Researcher: How does a binder cover a surface where aromatic and aliphatic side chains lie among charged ones, which need either water or polar partners? That is the problem at this largely helical site on a Pseudomonadota oxidoreductase probably involved in sulfite reduction.

The target sequence is: MQIIKDKKITEDHWQFVADDQDIPQTGDITVSVSRWLNDKDSFARREGQTGLRIRSTDALEDIAGDLAGMPLVELDIAMFGDGRSFSQAWLLRNRYHYRGEIRAVGNYLIDQIFYLHRTGVDAFQLDESRKPEDALAALNDFSVAYQPSVN

The starting minibinder, of 91 residues, is: SLDPDDFEIEILSKEEATDENGEKVARLTVKVTVKGETETYEIDAVKSKFGEPLLSLGAMTLLMEKNDSPMFWKLFDVLAETDFGSVTLIN

Co-folded model of the target and the binder:
């Protein structure tokens, strides 16, 4: 699966494990916040890293104590017009000082990449609707005029 | 450059509304004064179950277009102390 990370197209090995799927013993995975909160000690026994997929309805306060050392947070952006994920990215960087990767997934649009990046998102999941060259163009065309004010 | 204390923010009105996606939100009319200049905004927001404010896409876009992190922090603090009534971000 391809993503954009650090303004480059990168091959990605992380897998989201849906709540109805068994947790694999190995590999780098993301899980829902609710699954993490229900059994987070069990993930320490895995051979691999565990990150979080955060929905716009999840409370960051619940996971704030777990963010240190967490390598990946995915923001599952709901439908167009829902800014809760943008606020979550901003808060992760500016209130909780999260230093790991923040990745946009879900129903974001190419024209939202610029604003997502400005809130602190540094990786973007790609698919057929979000072609790599268009996503890179959204990041690079604004590099001079729209320097981030966060951090 | 400005800091959050350079902004005065007053909530002029608040009402329960339904956004474009069918989600319940607090719709706020907010007066912002900085260095004697006053502007009024309509902002949709919710709170987490623990009270952390989350702003609508429109509000986040506005703040980023103004490149105004200090305004965001002041607004965040004001909203954290504002009672949204029955509207909350449920999780």
């Amino acid at each position: 699966m391809q993503i954009i990370k650090d303004k480059k197209i990168t091959e990605d090995h992380w897998q989201f494990v849906a709540d109805d799927q068994d947790i694999p013993q190995t590999g780098d995975i993301t899980v829902s916040v609710s699954r993490w909160l229900n059994d987070k000690d069990s993930f320490a026994r895995r051979e691999g890293q565990t990150g979080l997929r955060i929905r716009s309805t999840d409370a960051l306060e619940d996971i704030a104590g777990d963010l240190a050392g967490m390598p990946l947070v995915e923001l599952d952006i709901a439908m167009f017009g829902d800014g809760r994920s943008f606020s979550q990215a901003w808060l992760l960087r500016n209130r909780y000082h999260y230093r790991g990767e923040i990745r946009a997934v879900g129903n974001y649009l190419i024209d939202q990449i610029f604003y997502l990046h400005r809130t602190g998102v540094d990786a973007f999941q790609l698919d057929e609707s979000r072609k790599p060259e268009d996503a890179l163009a959204a990041l690079n065309d604004f590099s001079v005029a729209y320097q981030p004010s966060v951090n | 450059s400005l800091d959050p204390d350079d902004f005065e923010i007053e909530i002029l009105s608040k009402e329960e509304a339904t956004d474009e996606n069918g989600e319940k939100v607090a719709r706020l009319t907010v007066k912002v004064t900085v260095k004697g200049e006053t502007e009024t905004y309509e902002i949709d927001a919710v709170k987490s179950k623990f009270g952390e404010p989350l702003l609508s896409l429109g509000a986040m876009t506005l703040l980023m277009e103004k490149n105004d992190s200090p305004m965001f922090w002041k607004l965040f603090d004001v909203l954290a102390e504002t009672d949204f009534g029955s509207v909350t971000l449920i999780n």

Modeller: All the structures and binding effects here are computed, and it would take experiments to confirm them. Each variant is compared with its parent, the best design up to that point.

Researcher: What does E52L do, in the binder's fourth strand?

Modeller: It is predicted to bind more weakly, so the parent stays. Binder Glu52 lies near the like-charged target Glu61, but forms a salt bridge with target Arg95 and a hydrogen bond with target Tyr96. Leucine's side chain can do neither, which probably outweighs any relief from repulsion, though the variant has no reliable pose to confirm this.

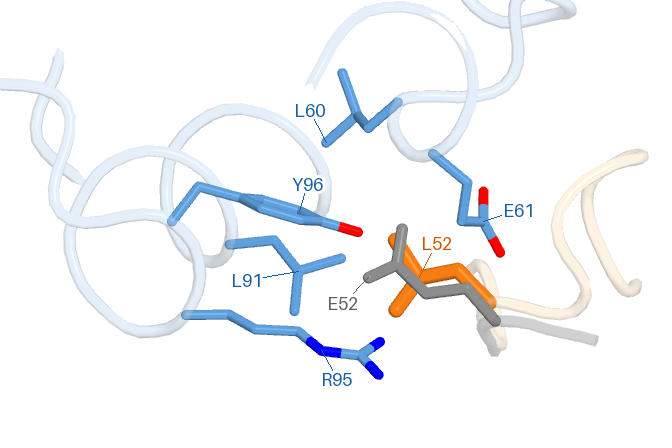
E52L is laid onto the parent's pose, with the old side chain gray, the new one orange, and target residues including Glu61, Arg95 and Tyr96 blue. Throughout, dashed lines are the polar contacts of just the one model drawn; the text follows the consensus of the predictions, so the two can differ.

Researcher: And S56P, in the loop after that strand?

Modeller: The modelled interface deteriorates sharply, and the change is dropped. Binder Ser56 only grazes target Gly83, and the proline variant cannot be placed with confidence. Replacing a small, polar residue with a rigid ring may distort the connection between the strand and the first helix.

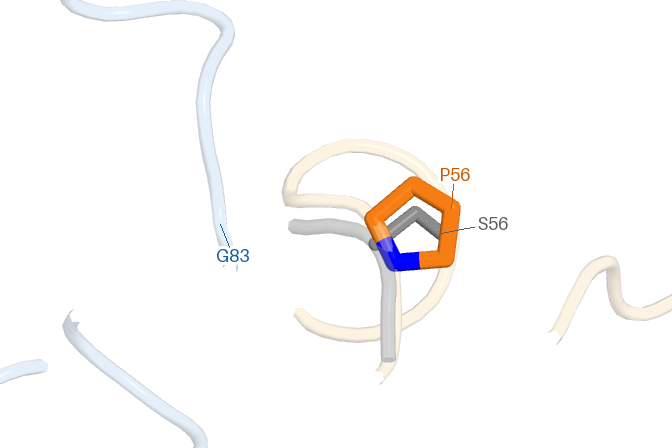
S56P is shown beside target Gly83.

Researcher: What about L54I/L55I, back in the fourth strand?

Modeller: This pair is predicted to destabilize the complex greatly, so both leucines stay. Binder Leu54 rests against target Arg84 and Ser87, while the backbone of binder Leu55 hydrogen-bonds to that serine. No dependable pose emerges for the variant. Isoleucine branches closer to the backbone and might crowd this arrangement, but neither change can be blamed alone.

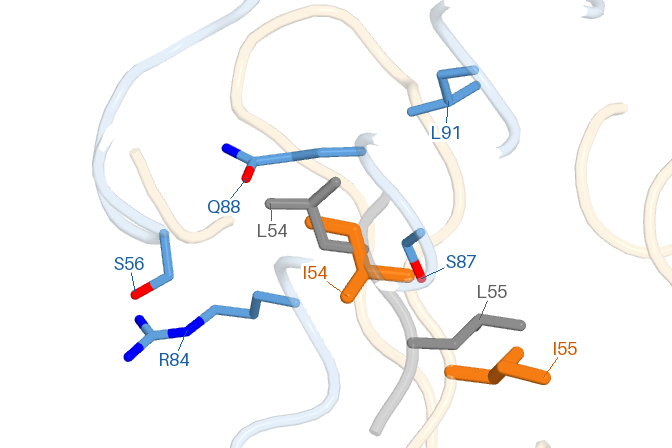
L54I/L55I is shown with target Arg84, Ser87, Gln88 and Leu91.

Researcher: How does the loop change N21E fare?

Modeller: Predicted binding is much weaker, and asparagine is retained. Binder Asn21 touches target Met79 and hydrogen-bonds to the backbone of target Phe80. Glutamate is longer, charged and lacks the amide's hydrogen-bond donor, so it plausibly suits that backbone poorly. Its own placement is uncertain.

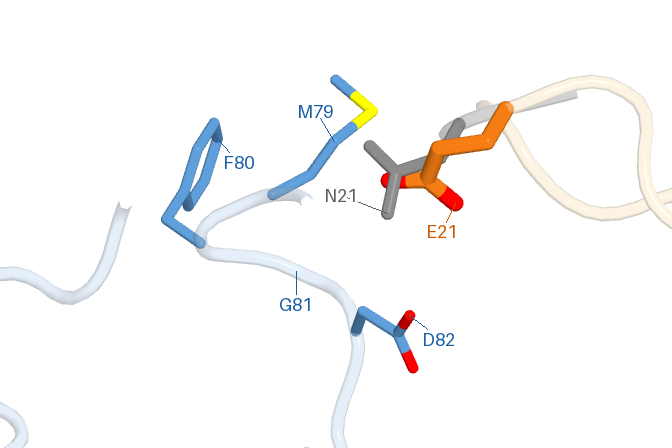
N21E is shown with target Met79, Phe80, Gly81 and Asp82.

Researcher: What happens with F76P, in the second helix?

Modeller: It is predicted to destabilize the complex severely and is set aside. Binder Phe76 lies against target Leu91 and Arg95, whereas the variant has no trustworthy bound arrangement. Proline removes both the aromatic ring and a backbone hydrogen that helices rely on, and either loss could matter.

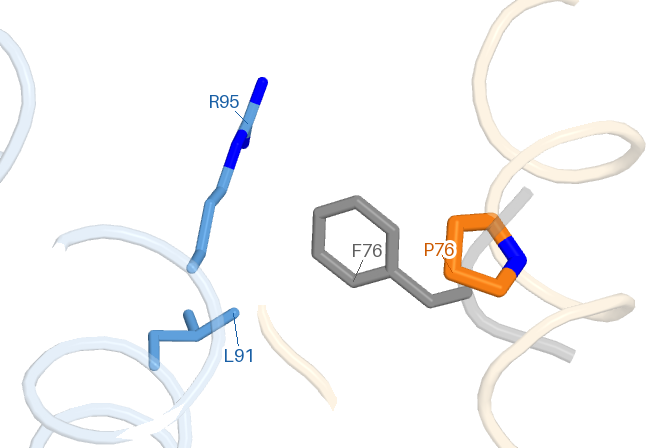
F76P is laid onto the parent's pose beside target Leu91 and Arg95.

Researcher: What about S56L, in the loop before the first helix?

Modeller: The variant is predicted to bind far more weakly, so serine stays. Its pose is unresolved, and the faint contact of binder Ser56 with target Gly83 does not explain the loss. Since leucine and proline both fare badly, this turn may need a small or polar residue.

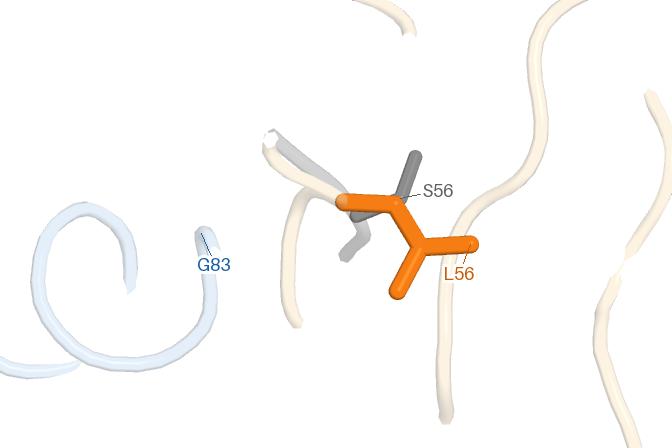
S56L is shown beside target Gly83.

Researcher: And F50Y, in the loop before the fourth strand?

Modeller: This variant is predicted to bind more tightly and becomes the parent. Like the phenylalanine, binder Tyr50 sits against target Ala59, Glu61 and Asp62, but it adds a hydrogen bond to that aspartate. The likely benefit is that the hydroxyl gives an acidic patch a polar partner while the ring keeps its packing.

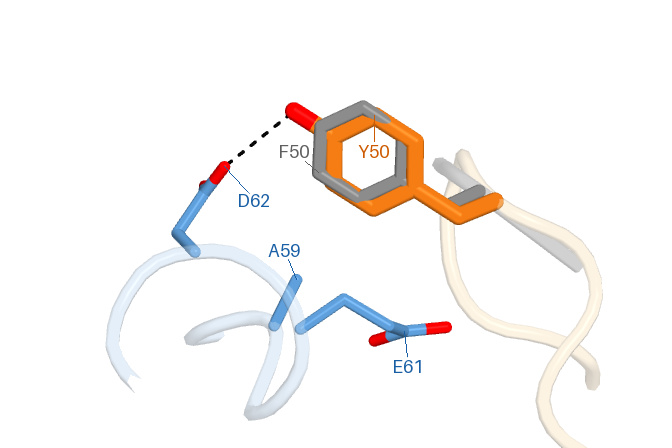
F50Y is shown with target Ala59, Glu61 and Asp62.

Researcher: What does W73E do, in the second helix?

Modeller: The modelled interface improves, and the change is carried forward. In the parent, binder Trp73 contacts target Trp90, Leu91, Asn94 and Arg95. Glu73 keeps the contact with Trp90 and makes a backbone hydrogen bond with Arg95. A negative charge may suit the neighbourhood of that arginine better than a bulky ring does, even with less packing.

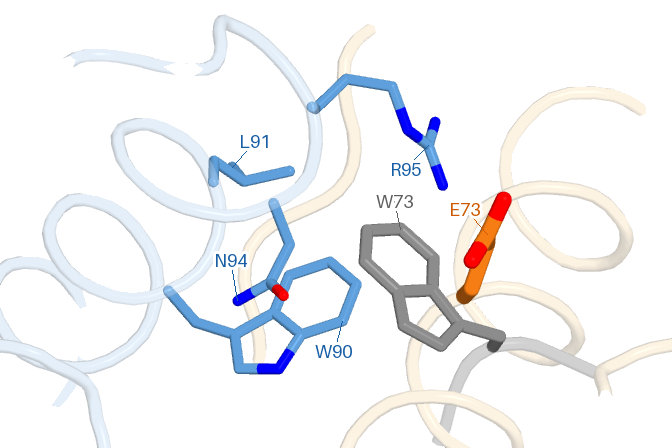
W73E is shown with target Trp90, Leu91, Asn94 and Arg95.

Researcher: What about I90T, in the binder's tail?

Modeller: Predicted binding is essentially unchanged, so the parent keeps isoleucine. Either side chain only brushes target Thr57, which suggests that the interface depends little on this position.

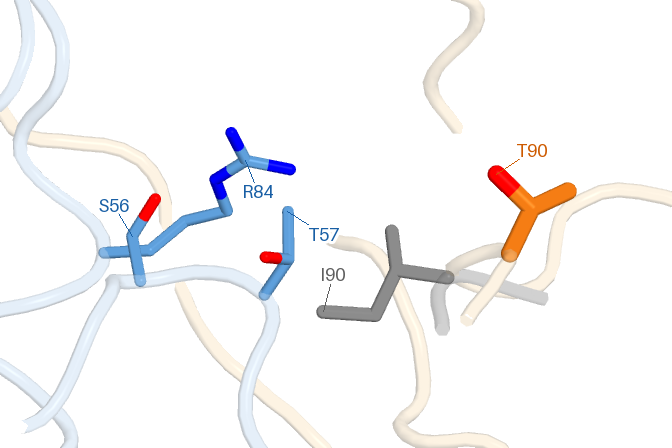
I90T is shown with target Ser56, Thr57 and Arg84.

Researcher: How does L54R/L55Y fare in the fourth strand?

Modeller: It is predicted to bind far more weakly and is not kept. Binder Arg54 retains the leucine's contacts with target Arg84 and Ser87 and also reaches target Gln88, while binder Tyr55 preserves the backbone hydrogen bond to Ser87. Those contacts do not explain the loss. Repulsion between the arginines is possible, but the two changes are not separated.

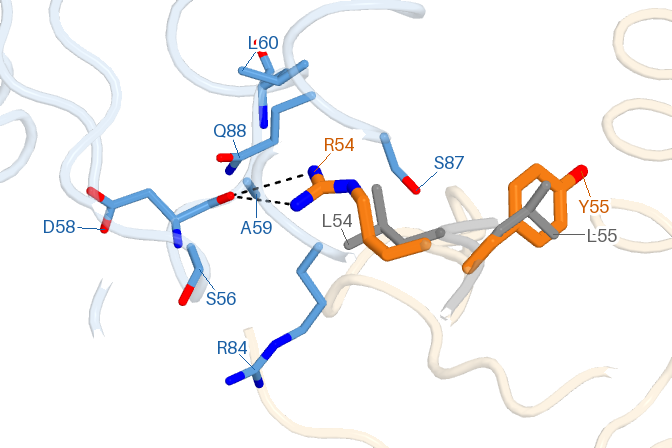
L54R/L55Y is shown with target residues including Arg84, Ser87 and Gln88.

Researcher: And F76L, in the second helix?

Modeller: The modelled interface deteriorates, so phenylalanine stays. In this parent, binder Phe76 spans target Ser87, Trp90 and Leu91, and leucine reaches only Trp90. Unlike proline, leucine is comfortable in a helix, so this result suggests that the broad ring itself is useful.

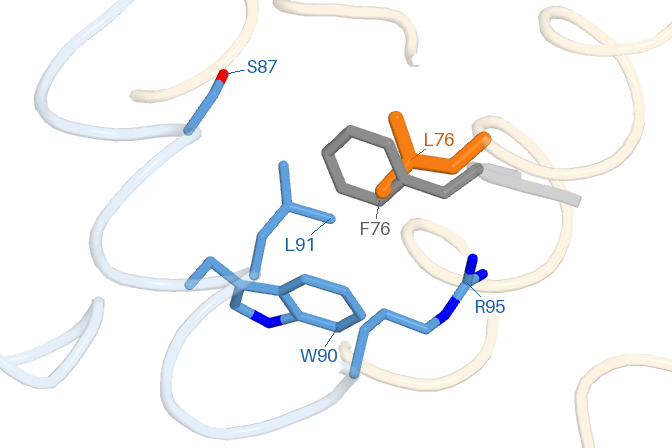
F76L is shown with target Ser87, Trp90, Leu91 and Arg95.

Researcher: What does N67Y/S69D do, where a loop enters the second helix?

Modeller: Together the changes are predicted to stabilize the complex, and both join the parent. Before, binder Asn67 just skims target Arg118, and binder Ser69 is at the fringe of target Trp90 and Asn94. Now Tyr67 has a backbone hydrogen bond with Arg118, and Asp69 hydrogen-bonds to Trp90. Binder Met60 also trades contact with target Ser87 for Trp90. The new bonds may account for the gain, but the credit belongs to the pair.

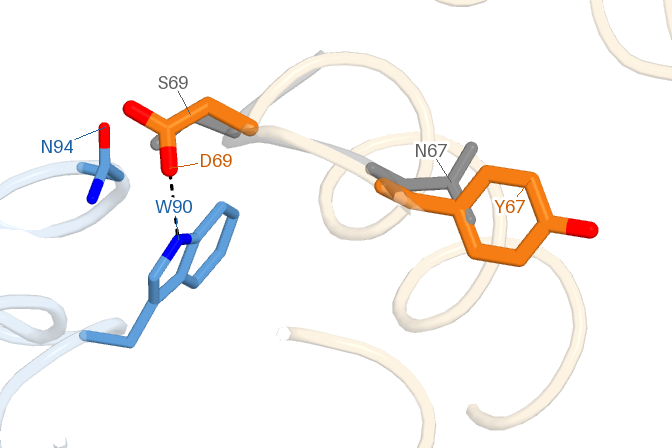
N67Y/S69D is shown with target Trp90 and Asn94.

Researcher: What about L55R/F72V, in the fourth strand and second helix?

Modeller: Much weaker binding is predicted, and the parent stands. There, binder Leu55 has its backbone bond to target Ser87, and binder Phe72 leans on target Trp90. The variant yields no convincing pose. Valine may be too small to cover the tryptophan, or arginine may unsettle the strand, and the result cannot distinguish these.

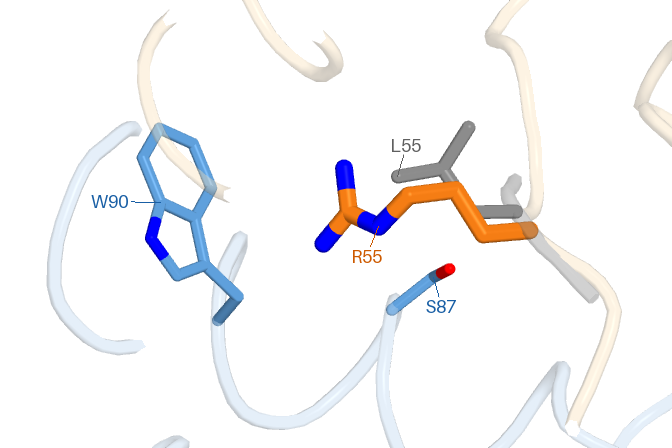
L55R is shown with target Ser87 and Trp90.

Researcher: And D69L, early in the second helix?

Modeller: This is predicted to destabilize the complex, so aspartate remains. Binder Leu69 touches target Trp90 but gives up the hydrogen bond, and binder Met60 loses its contact with the same ring. Tryptophan has an NH group as well as a nonpolar face, and this position seems better used for an acceptor.

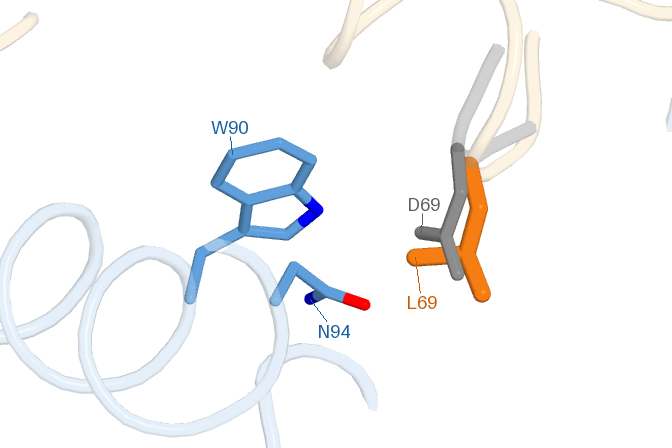
D69L is shown with target Trp90 and Asn94.

Researcher: What happens with L89F, in the tail?

Modeller: The modelled interface is about as good as before, and the change is not adopted. Neither leucine nor phenylalanine holds a persistent target contact here. Binder Asn91 gains a contact with target Thr57, without evident benefit.

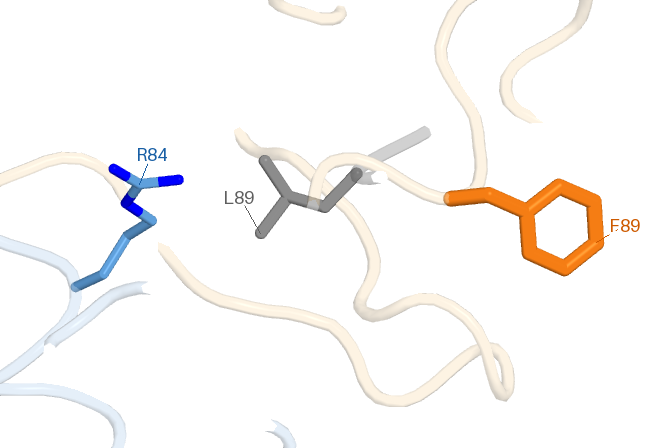
L89F is shown with target Arg84.

Researcher: Which design comes out best overall?

Modeller: The one carrying F50Y/N67Y/S69D/W73E, which is predicted to bind far more tightly than the start and has a confidently modelled interface.

Its sequence is: SLDPDDFEIEILSKEEATDENGEKVARLTVKVTVKGETETYEIDAVKSKYGEPLLSLGAMTLLMEKYDDPMFEKLFDVLAETDFGSVTLIN

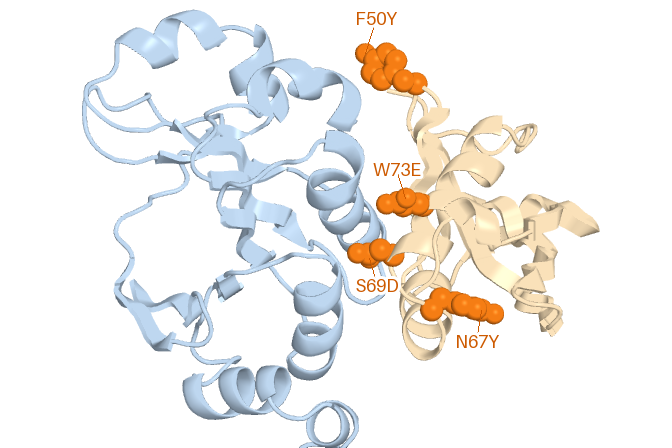
The whole final complex is shown with the target pale blue, the binder pale orange, and side chains that differ from the start as orange spheres.

Researcher: So what does this target want from a binder?

Modeller: The predictions favor nonpolar packing bordered by well-placed polar groups. Binder Met60, Phe72 and Phe76 gather around target Trp90, with binder Asp69 accepting a hydrogen bond and glutamate preferred to tryptophan at 73. Binder Leu57 covers target Phe86, while binder Met64 and Tyr67 meet target Arg118. At the acidic patch, binder Lys49 and Tyr50 supply a positive charge and a hydroxyl for target Asp62.

They also favor keeping the binder's small amide at 21, serine at 56, glutamate at 52 and the leucine pair at 54 and 55. They argue against proline at 56 or 76, and against leucine at 52, 56, 69 or 76.